An acidic patch bordered by hydrophobic and basic side chains poses a mixed chemical problem: a binder must replace the water around the carboxylates it buries while also fitting their very different neighbours. The target here, a DUF2218 domain-containing protein from Gammaproteobacteria, presented such a site, and a series of nanobody variants was ranked against it. All structures and outcomes were computed by modelling, and nothing was measured in the laboratory.

The target sequence was: MSEQQFTPQLNRVAQVKTPNGSKYLQRLCKHFAHRVSADWDENRGNICFAEGTCTLQADALGLQMICSADSEQELVEIVDTIDRHFIRFAKAEAPELIWQ

The starting nanobody was: EVQLVESGGGLVQPGGSLRLSCAASGFTVEYSRMYWVRQAPGKGLEWVSEISMLGGTTKYPQSVRGRFTISRDNAKNTLYLQMNSLRPEDTAVYYCAKAPDFTRIDEALLGGAVRGQGTLVTVSS

Folding the sequences together gives this model.
């Protein structure tokens, strides 16, 4: 009987308190969609890099972003990429962004 | 219109060095995992190196480990391969490559990679 091998992925999570969660989600996903694989609606999104993924969820309270990868080195690259773009897109509000 | 243009190949003696370049256009190389592959005369494609989108990880098969170094300059949209201690068995056409989407290239599926025309490296006395 074959057994599906579970490969634990590493992740980092950001919770951003903002009334603009959906705006930032859509702007991030739209930016990446013609550069990598991405799909989204106003409340959820997914951005796929070769190194791993970023999953996004937005509601009235804010935005959650979860970056996942198979190694810490690749995870750091995804987090850095998402972080830099979020900060640029959210510059006017400048909400606090902390990854755990 | 994605384009990859390899350059820097040539004739070199065993033990010599060459530096290959790959100029990319039509996409932002920064978001792509990039590869070098080669095809020796009469043989199939062989994976030679890969590099993560920001350069934090690199990977090499045993046949070139310690001799070849992949690097990237995302500001110039350019990929490099430094080849040292070259051997006659390194003779091949070298291609830079990426997956046709923005995923990883499976070694078994190298023929599906997006690549340029290649640059010929000949290692001979």
């Amino acid at each position: 009987m074959s057994e599906q091998q579970f490969t634990p992925q590493l992740n980092r999570v950001a919770q951003v308190k903002t009334p603009n969660g959906s705006k930032y989600l859509q702007r991030l996903c739209k930016h990446f969609a013609h550069r990598v694989s991405a799909d989204w609606d106003e409340n959820r999104g997914n951005i796929c890099f070769a190194e791993g993924t970023c999953t996004l969820q937005a509601d009235a309270l804010g935005l959650q972003m979860i970056c996942s990868a198979d190694s810490e080195q690749e995870l750091v690259e995804i987090v850095d990429t998402i972080d830099r773009h979020f900060i640029r897109f959210a510059k006017a509000e400048a909400p606090e962004l902390i990854w755990q | 219109e994605v384009q990859l243009v390899e350059s820097g190949g040539g004739l070199v003696q065993p033990g010599g060095s060459l530096r290959l370049s790959c100029a990319a256009s039509g996409f932002t190389v920064e978001y792509s995992r990039m590869y070098w592959v080669r095809q020796a005369p009469g043989k199939g494609l062989e994976w030679v190196s890969e590099i993560s989108m920001l350069g934090g990880t690199t990977k090499y098969p045993q046949s070139v480990r310690g001799r070849f170094t992949i690097s990237r300059d995302n500001a110039k949209n350019t990929l490099y391969l430094q080849m040292n201690s070259l051997r006659p068995e390194d003779t091949a056409v070298y291609y830079c490559a990426k997956a046709p989407d923005f995923t990883r290239i499976d070694e078994a599926l190298l023929g599906g990679a997006v690549r340029g025309q290649g640059t010929l490296v000949t290692v001979s006395s």

Numbering ran sequentially along each chain, without an antibody scheme. In the starting model, CDR1 placed E30 against target R84, Y31 among helical residues, and R33 against target E51 and E74. CDR2 gathered around target E77, while F102 and R104 of CDR3 met the target loop at A50. Each round applied substitutions to the best nanobody so far, termed the baseline.

Round 1 introduced E30Q/R33S/M53K/L54R, and predicted binding was greatly reduced. No reliable complex was modelled, so only the old contacts offered an explanation. The substitutions removed the charges that had paired with target R84, E51 and E74, and put a lysine where M53 had packed against target F49 and I78.

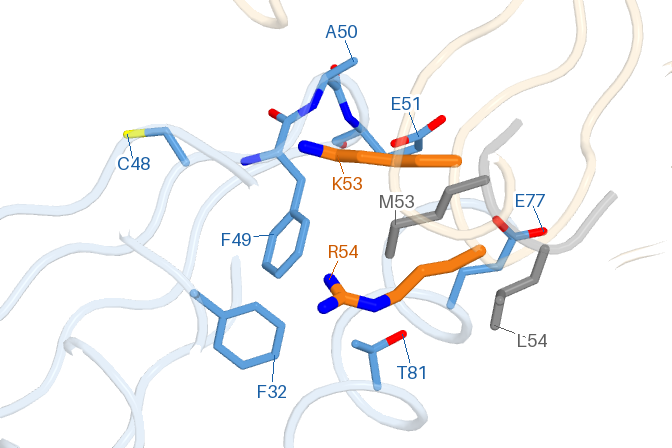
M53K and L54R overlaid on the earlier pose near target F49, E51 and E77, with old side chains gray, new ones orange and target residues blue. In every panel, a dashed line is a polar contact in that particular model; the description keeps to bonds found in a majority of the models.

Y31F/R33K/G56A/F102P, in round 2, scored far below the baseline and gave no dependable pose. Phenylalanine lacks the hydroxyl with which Y31 presumably hydrogen-bonded to target H31 and H85. Alanine and proline may also have distorted backbone segments that had bonded to target E77 and A50.

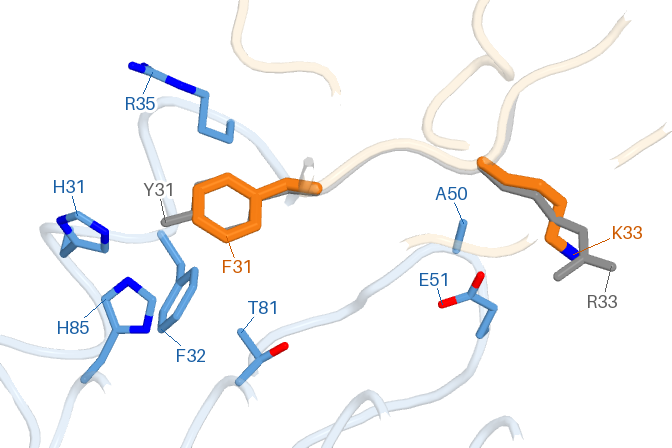
Y31F and R33K beside target H31, F32, E51 and H85.

In round 3, Y31S/R33M was predicted to destabilize the complex severely. Its placement was uncertain, but serine could hardly have reproduced the tyrosine's packing against target F32, R35 and T81, and methionine offered no charge to target E51 and E74.

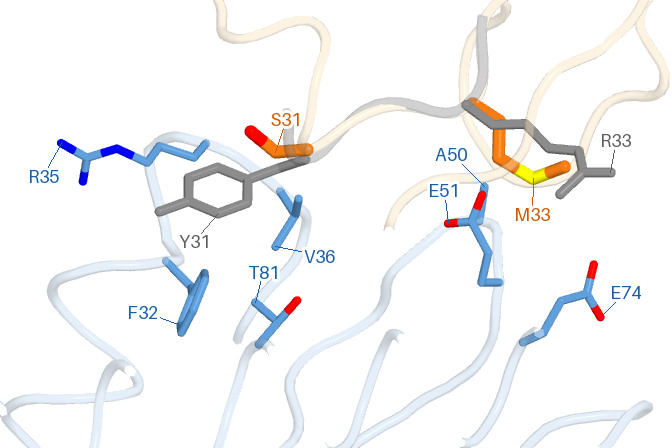
Y31S and R33M on the earlier pose, with target F32, R35, E51 and E74.

Round 4 combined E30Q/Y31F/S52R/L54H and also scored far lower, without a settled pose. Binder S52 had fitted against target E51 while hydrogen-bonding to E77. Arginine may have been too large there despite its complementary charge, although the accompanying substitutions could equally have been responsible.

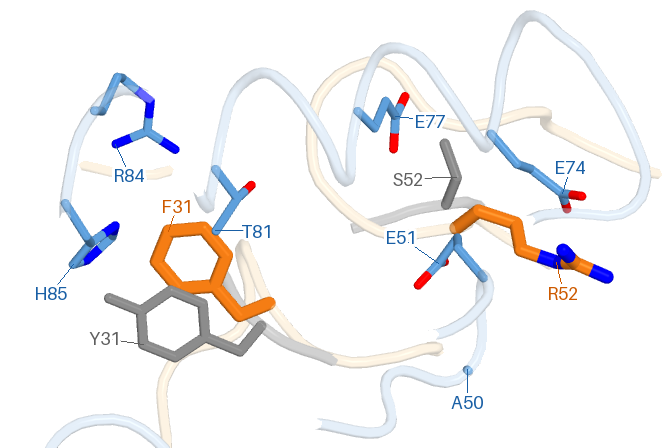
Y31F and S52R superimposed on the earlier pose near target E51, E77 and H85.

With R104K/I105L in round 5, predicted binding was improved, and this variant became the baseline. Lysine kept the salt bridge to target E74 and packed against target A50, whose backbone the arginine had hydrogen-bonded. Neither residue at binder position 105 made steady contact. The contacts did not explain the gain or assign it to either substitution.

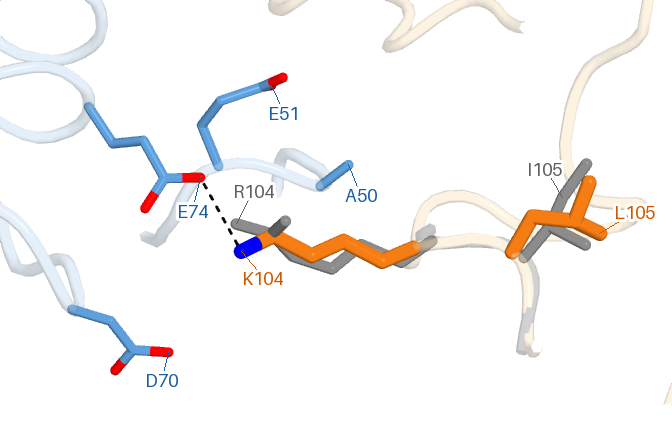
R104K and I105L with target A50, E51 and E74.

Round 6, E30D/L54Y, scored far below this new baseline and could not be placed reliably. Aspartate retains the charge but is one methylene shorter, possibly too short to reach target R84. Tyrosine may have fitted poorly where leucine had rested against target E77 and D80.

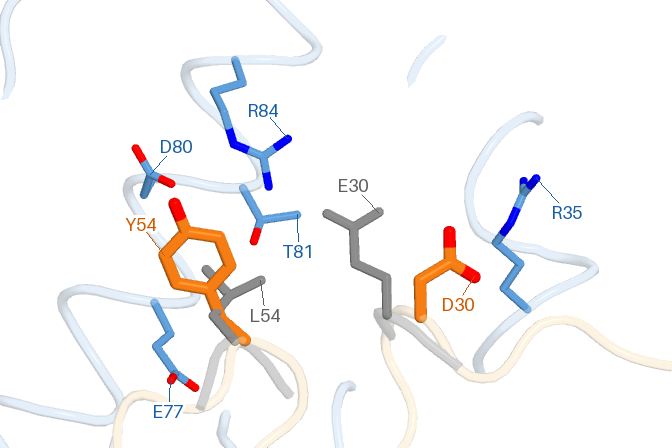
L54Y and E30D near target E77, D80 and R84.

S52R/G56K/F102V/T103I followed in round 7 and sharply reduced predicted binding, leaving the pose unresolved. Binder S52 and G56 had both hydrogen-bonded to target E77, and long side chains plausibly crowded that turn. The variant also gave up the F102 ring, which had lain against target R35, V36 and S37.

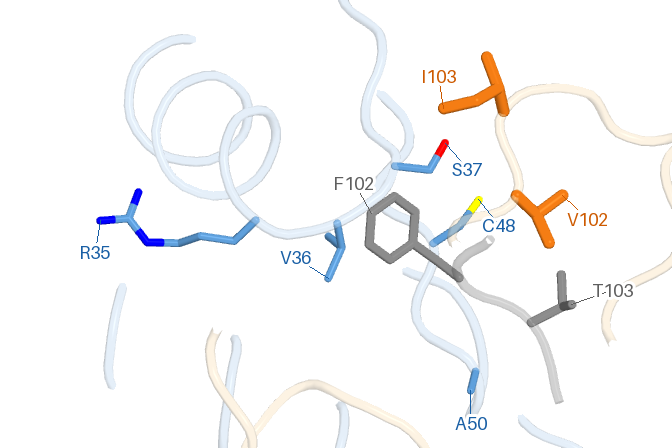
F102V and T103I laid onto the earlier pose beside target R35, V36 and A50.

In round 8, T57V scored above the baseline and was carried forward with R104K/I105L. Valine packed against target Q73 as threonine had, while a contact between binder Y31 and target F49 was lost. Since the substitution exchanges a hydroxyl for a methyl, a nonpolar surface probably suited this spot better.

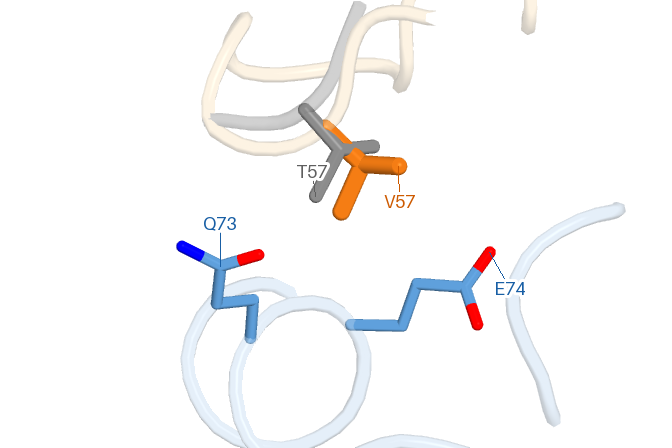
T57V next to target Q73 and E74.

Round 9 tested Y31L/G55R, which was predicted to destabilize the complex strongly. No trustworthy pose emerged. Leucine could not supply the tyrosine's hydrogen bonds to the target histidines, and arginine replaced a glycine whose backbone, in this baseline, bonded to target E77.

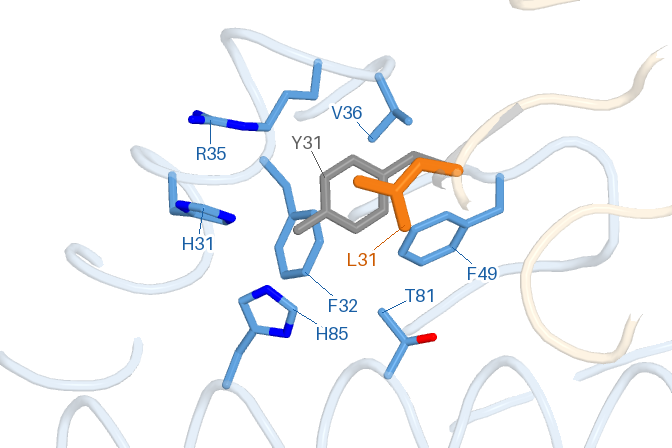
Y31L on the earlier pose among target H31, F32, R35 and H85.

The round 10 variant, T28N/S52N/G55L/F102L, scored far below the baseline and lacked a clear binding mode. Binder T28 had only grazed target R35, whereas S52 and G55 had bonded to target E77. Added bulk around that carboxylate was a plausible cause, though it was not isolated.

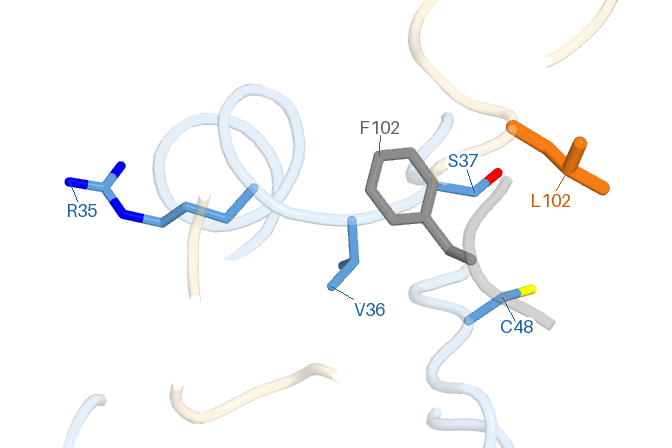
F102L overlaid on the earlier pose near target R35, V36 and S37.

D101L/F102N, in round 11, left predicted binding essentially unchanged and was not retained. Asparagine gave up the ring's packing but hydrogen-bonded to the backbone of target R35 and kept the main-chain bond to target A50, perhaps an even trade. Binder position 101 had no steady contact before or after.

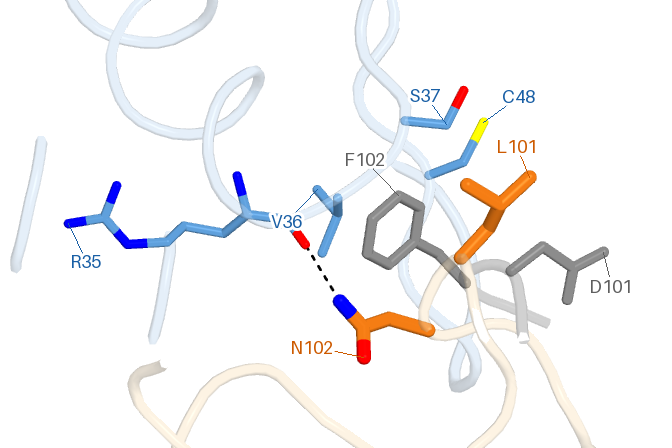
F102N and D101L with target R35, V36 and S37.

Round 12 made the single substitution T28S, which scored level with the baseline and was not adopted. A marginal contact with target R35 disappeared, suggesting that the threonine methyl had contributed little.

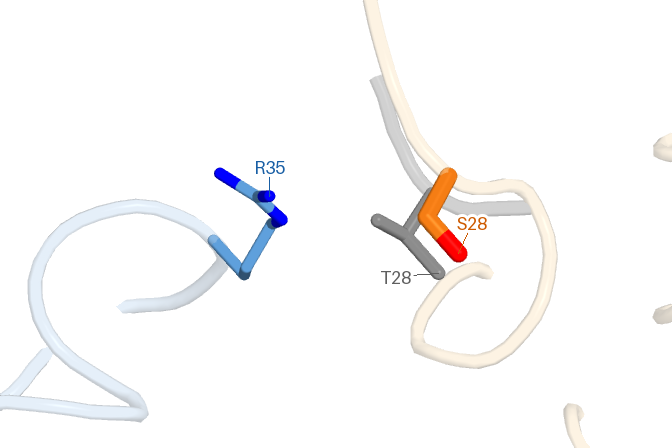
T28S beside target R35.

With G55Y/V57I in round 13, predicted binding was greatly reduced, and the nanobody had no credible placement. Isoleucine added only a methylene beside target Q73. Tyrosine was the more drastic change and may have disfavored the glycine backbone conformation that bonded to target E77.

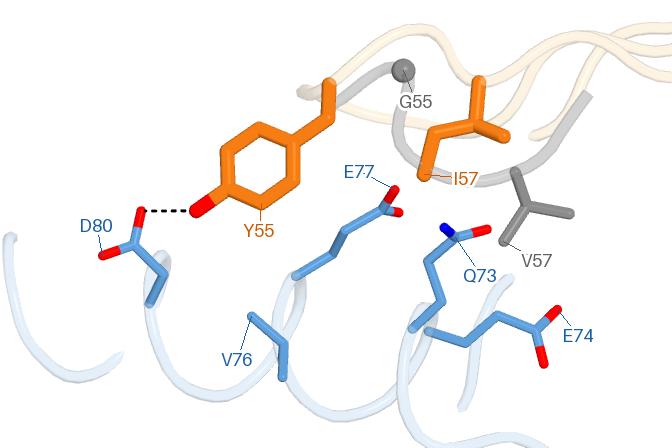
G55Y and V57I near target Q73, E77 and D80.

Round 14 brought Y31S/M53T/G55H/F102M, which scored far lower and yielded no reliable structure. Binder Y31 and M53 had both packed extensively, around target F32 and F49 respectively. Shortening them together probably removed much of the buried surface, in addition to any disturbance of the glycine turn.

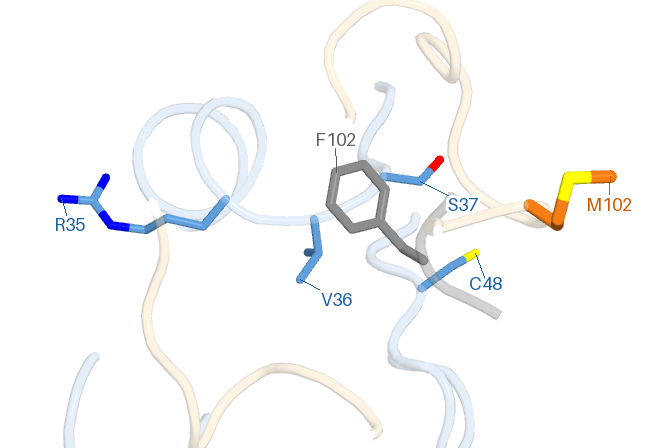
F102M placed on the earlier pose by target R35, V36 and S37.

In round 15, D106T alone was predicted to destabilize the complex markedly. Neither residue touched the target steadily, yet binder F102 lost its packing against target R35 and V36 and its main-chain bond to A50. The effect therefore appeared indirect, perhaps through the conformation of CDR3 in this particular sequence.

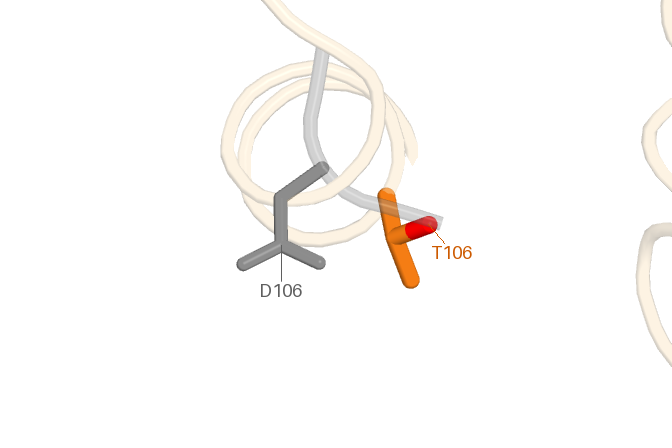
D106T with the old binder laid onto the new pose and no target residue close enough to draw.

E30D/G55E scored far below the baseline in round 16, with no dependable pose. Besides shortening the partner of target R84, it put a carboxylate beside target E77, where charge repulsion could have compounded the loss of glycine.

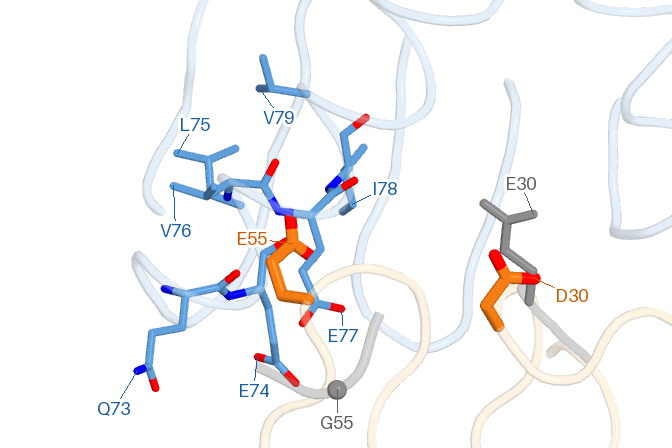
G55E and E30D on the earlier pose, with target Q73, E74 and E77.

Round 17 examined S52N/G55T/F102M/T103D, and predicted binding was again much reduced. The new contacts could not be established. As in round 10, two small binder residues bonded to target E77 had been enlarged, though the CDR3 substitutions near target V36 and A50 may have contributed.

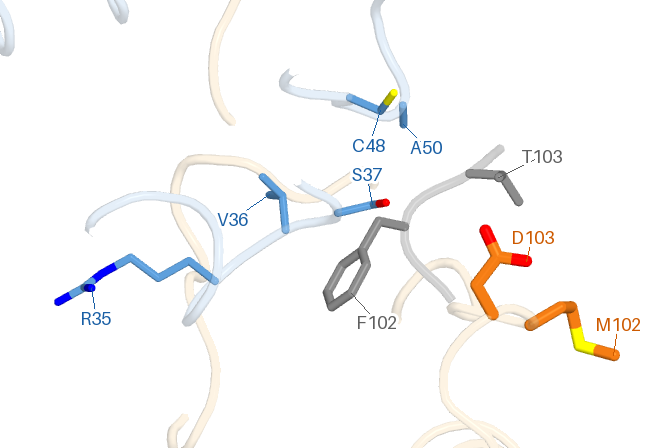
F102M and T103D superimposed on the earlier pose near target V36, S37 and A50.

M53R, alone in round 18, was predicted to destabilize the complex severely and left its geometry undefined. Methionine had packed against target F49, E51, E77 and I78. Although the nearby glutamates might seem to invite arginine, the side chain apparently occupied a nonpolar recess that could not accommodate a bulky charged group.

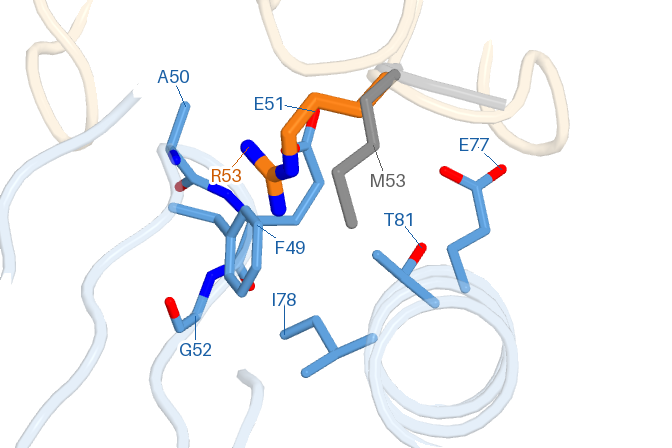
M53R overlaid on the earlier pose among target F49, E51, E77 and I78.

In round 19, T28S/F102N/D106T/G112S scored above the baseline and replaced it. Binder S28 grazed target R35, N102 only brushed target V36, F49 and A50, T106 lightly touched target M1, and S112 made no steady contact. These sparse contacts did not account for the gain. D106T had been strongly unfavorable alone, so its effect evidently depended on context; one possibility is that an altered CDR3 cost less once there was no F102 ring to position.

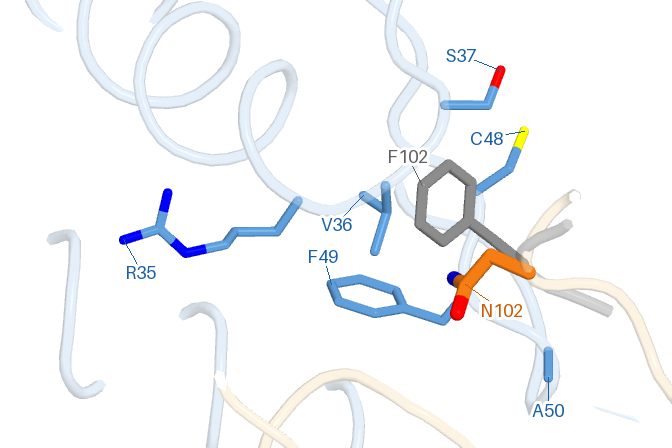
F102N with target V36, F49 and A50.

This variant was the best overall, carrying T28S/T57V/F102N/R104K/I105L/D106T/G112S and scoring far above the start. Its confidently modelled interface preserved the central CDR1 and CDR2 contacts, and binder W47 and L110 also packed against target M1.

Its sequence was: EVQLVESGGGLVQPGGSLRLSCAASGFSVEYSRMYWVRQAPGKGLEWVSEISMLGGVTKYPQSVRGRFTISRDNAKNTLYLQMNSLRPEDTAVYYCAKAPDNTKLTEALLGSAVRGQGTLVTVSS

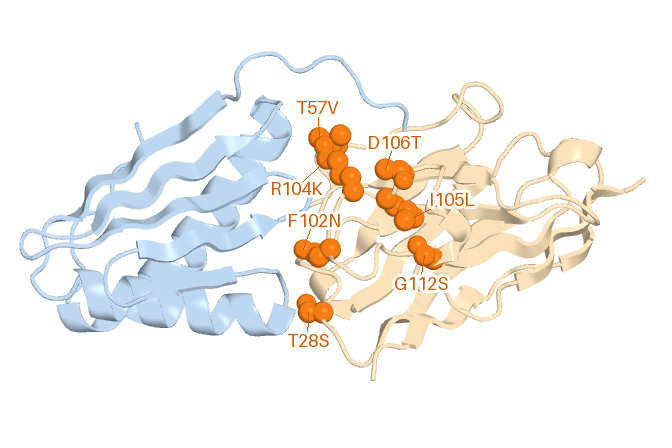
The whole final complex, with the target pale blue, the binder pale orange and side chains differing from the start as orange spheres.

Taken together, the predictions favored a binder with a flexible hydrophobic residue, M53, against target F49 and I78, set in a compact turn where S52 and the backbone of residues 53 to 56 hydrogen-bonded to target E77. Around it, the best designs kept tyrosine at position 31 for target H31 and H85, glutamate at 30 for target R84, arginine at 33 for target E51 and E74, and a positive charge at 104 for target E74. Valine was preferred to threonine at 57, whereas positions 28 and 102 could accept serine and asparagine.

The predictions argued against charge at binder position 53, larger residues at 52, 55 and 56, and replacement of E30, Y31, R33 or L54, although only M53R among these was tested alone. They also cautioned against adding positive charge merely because the site is acidic, and against assuming that a CDR3 residue without target contacts can be changed independently of its loop.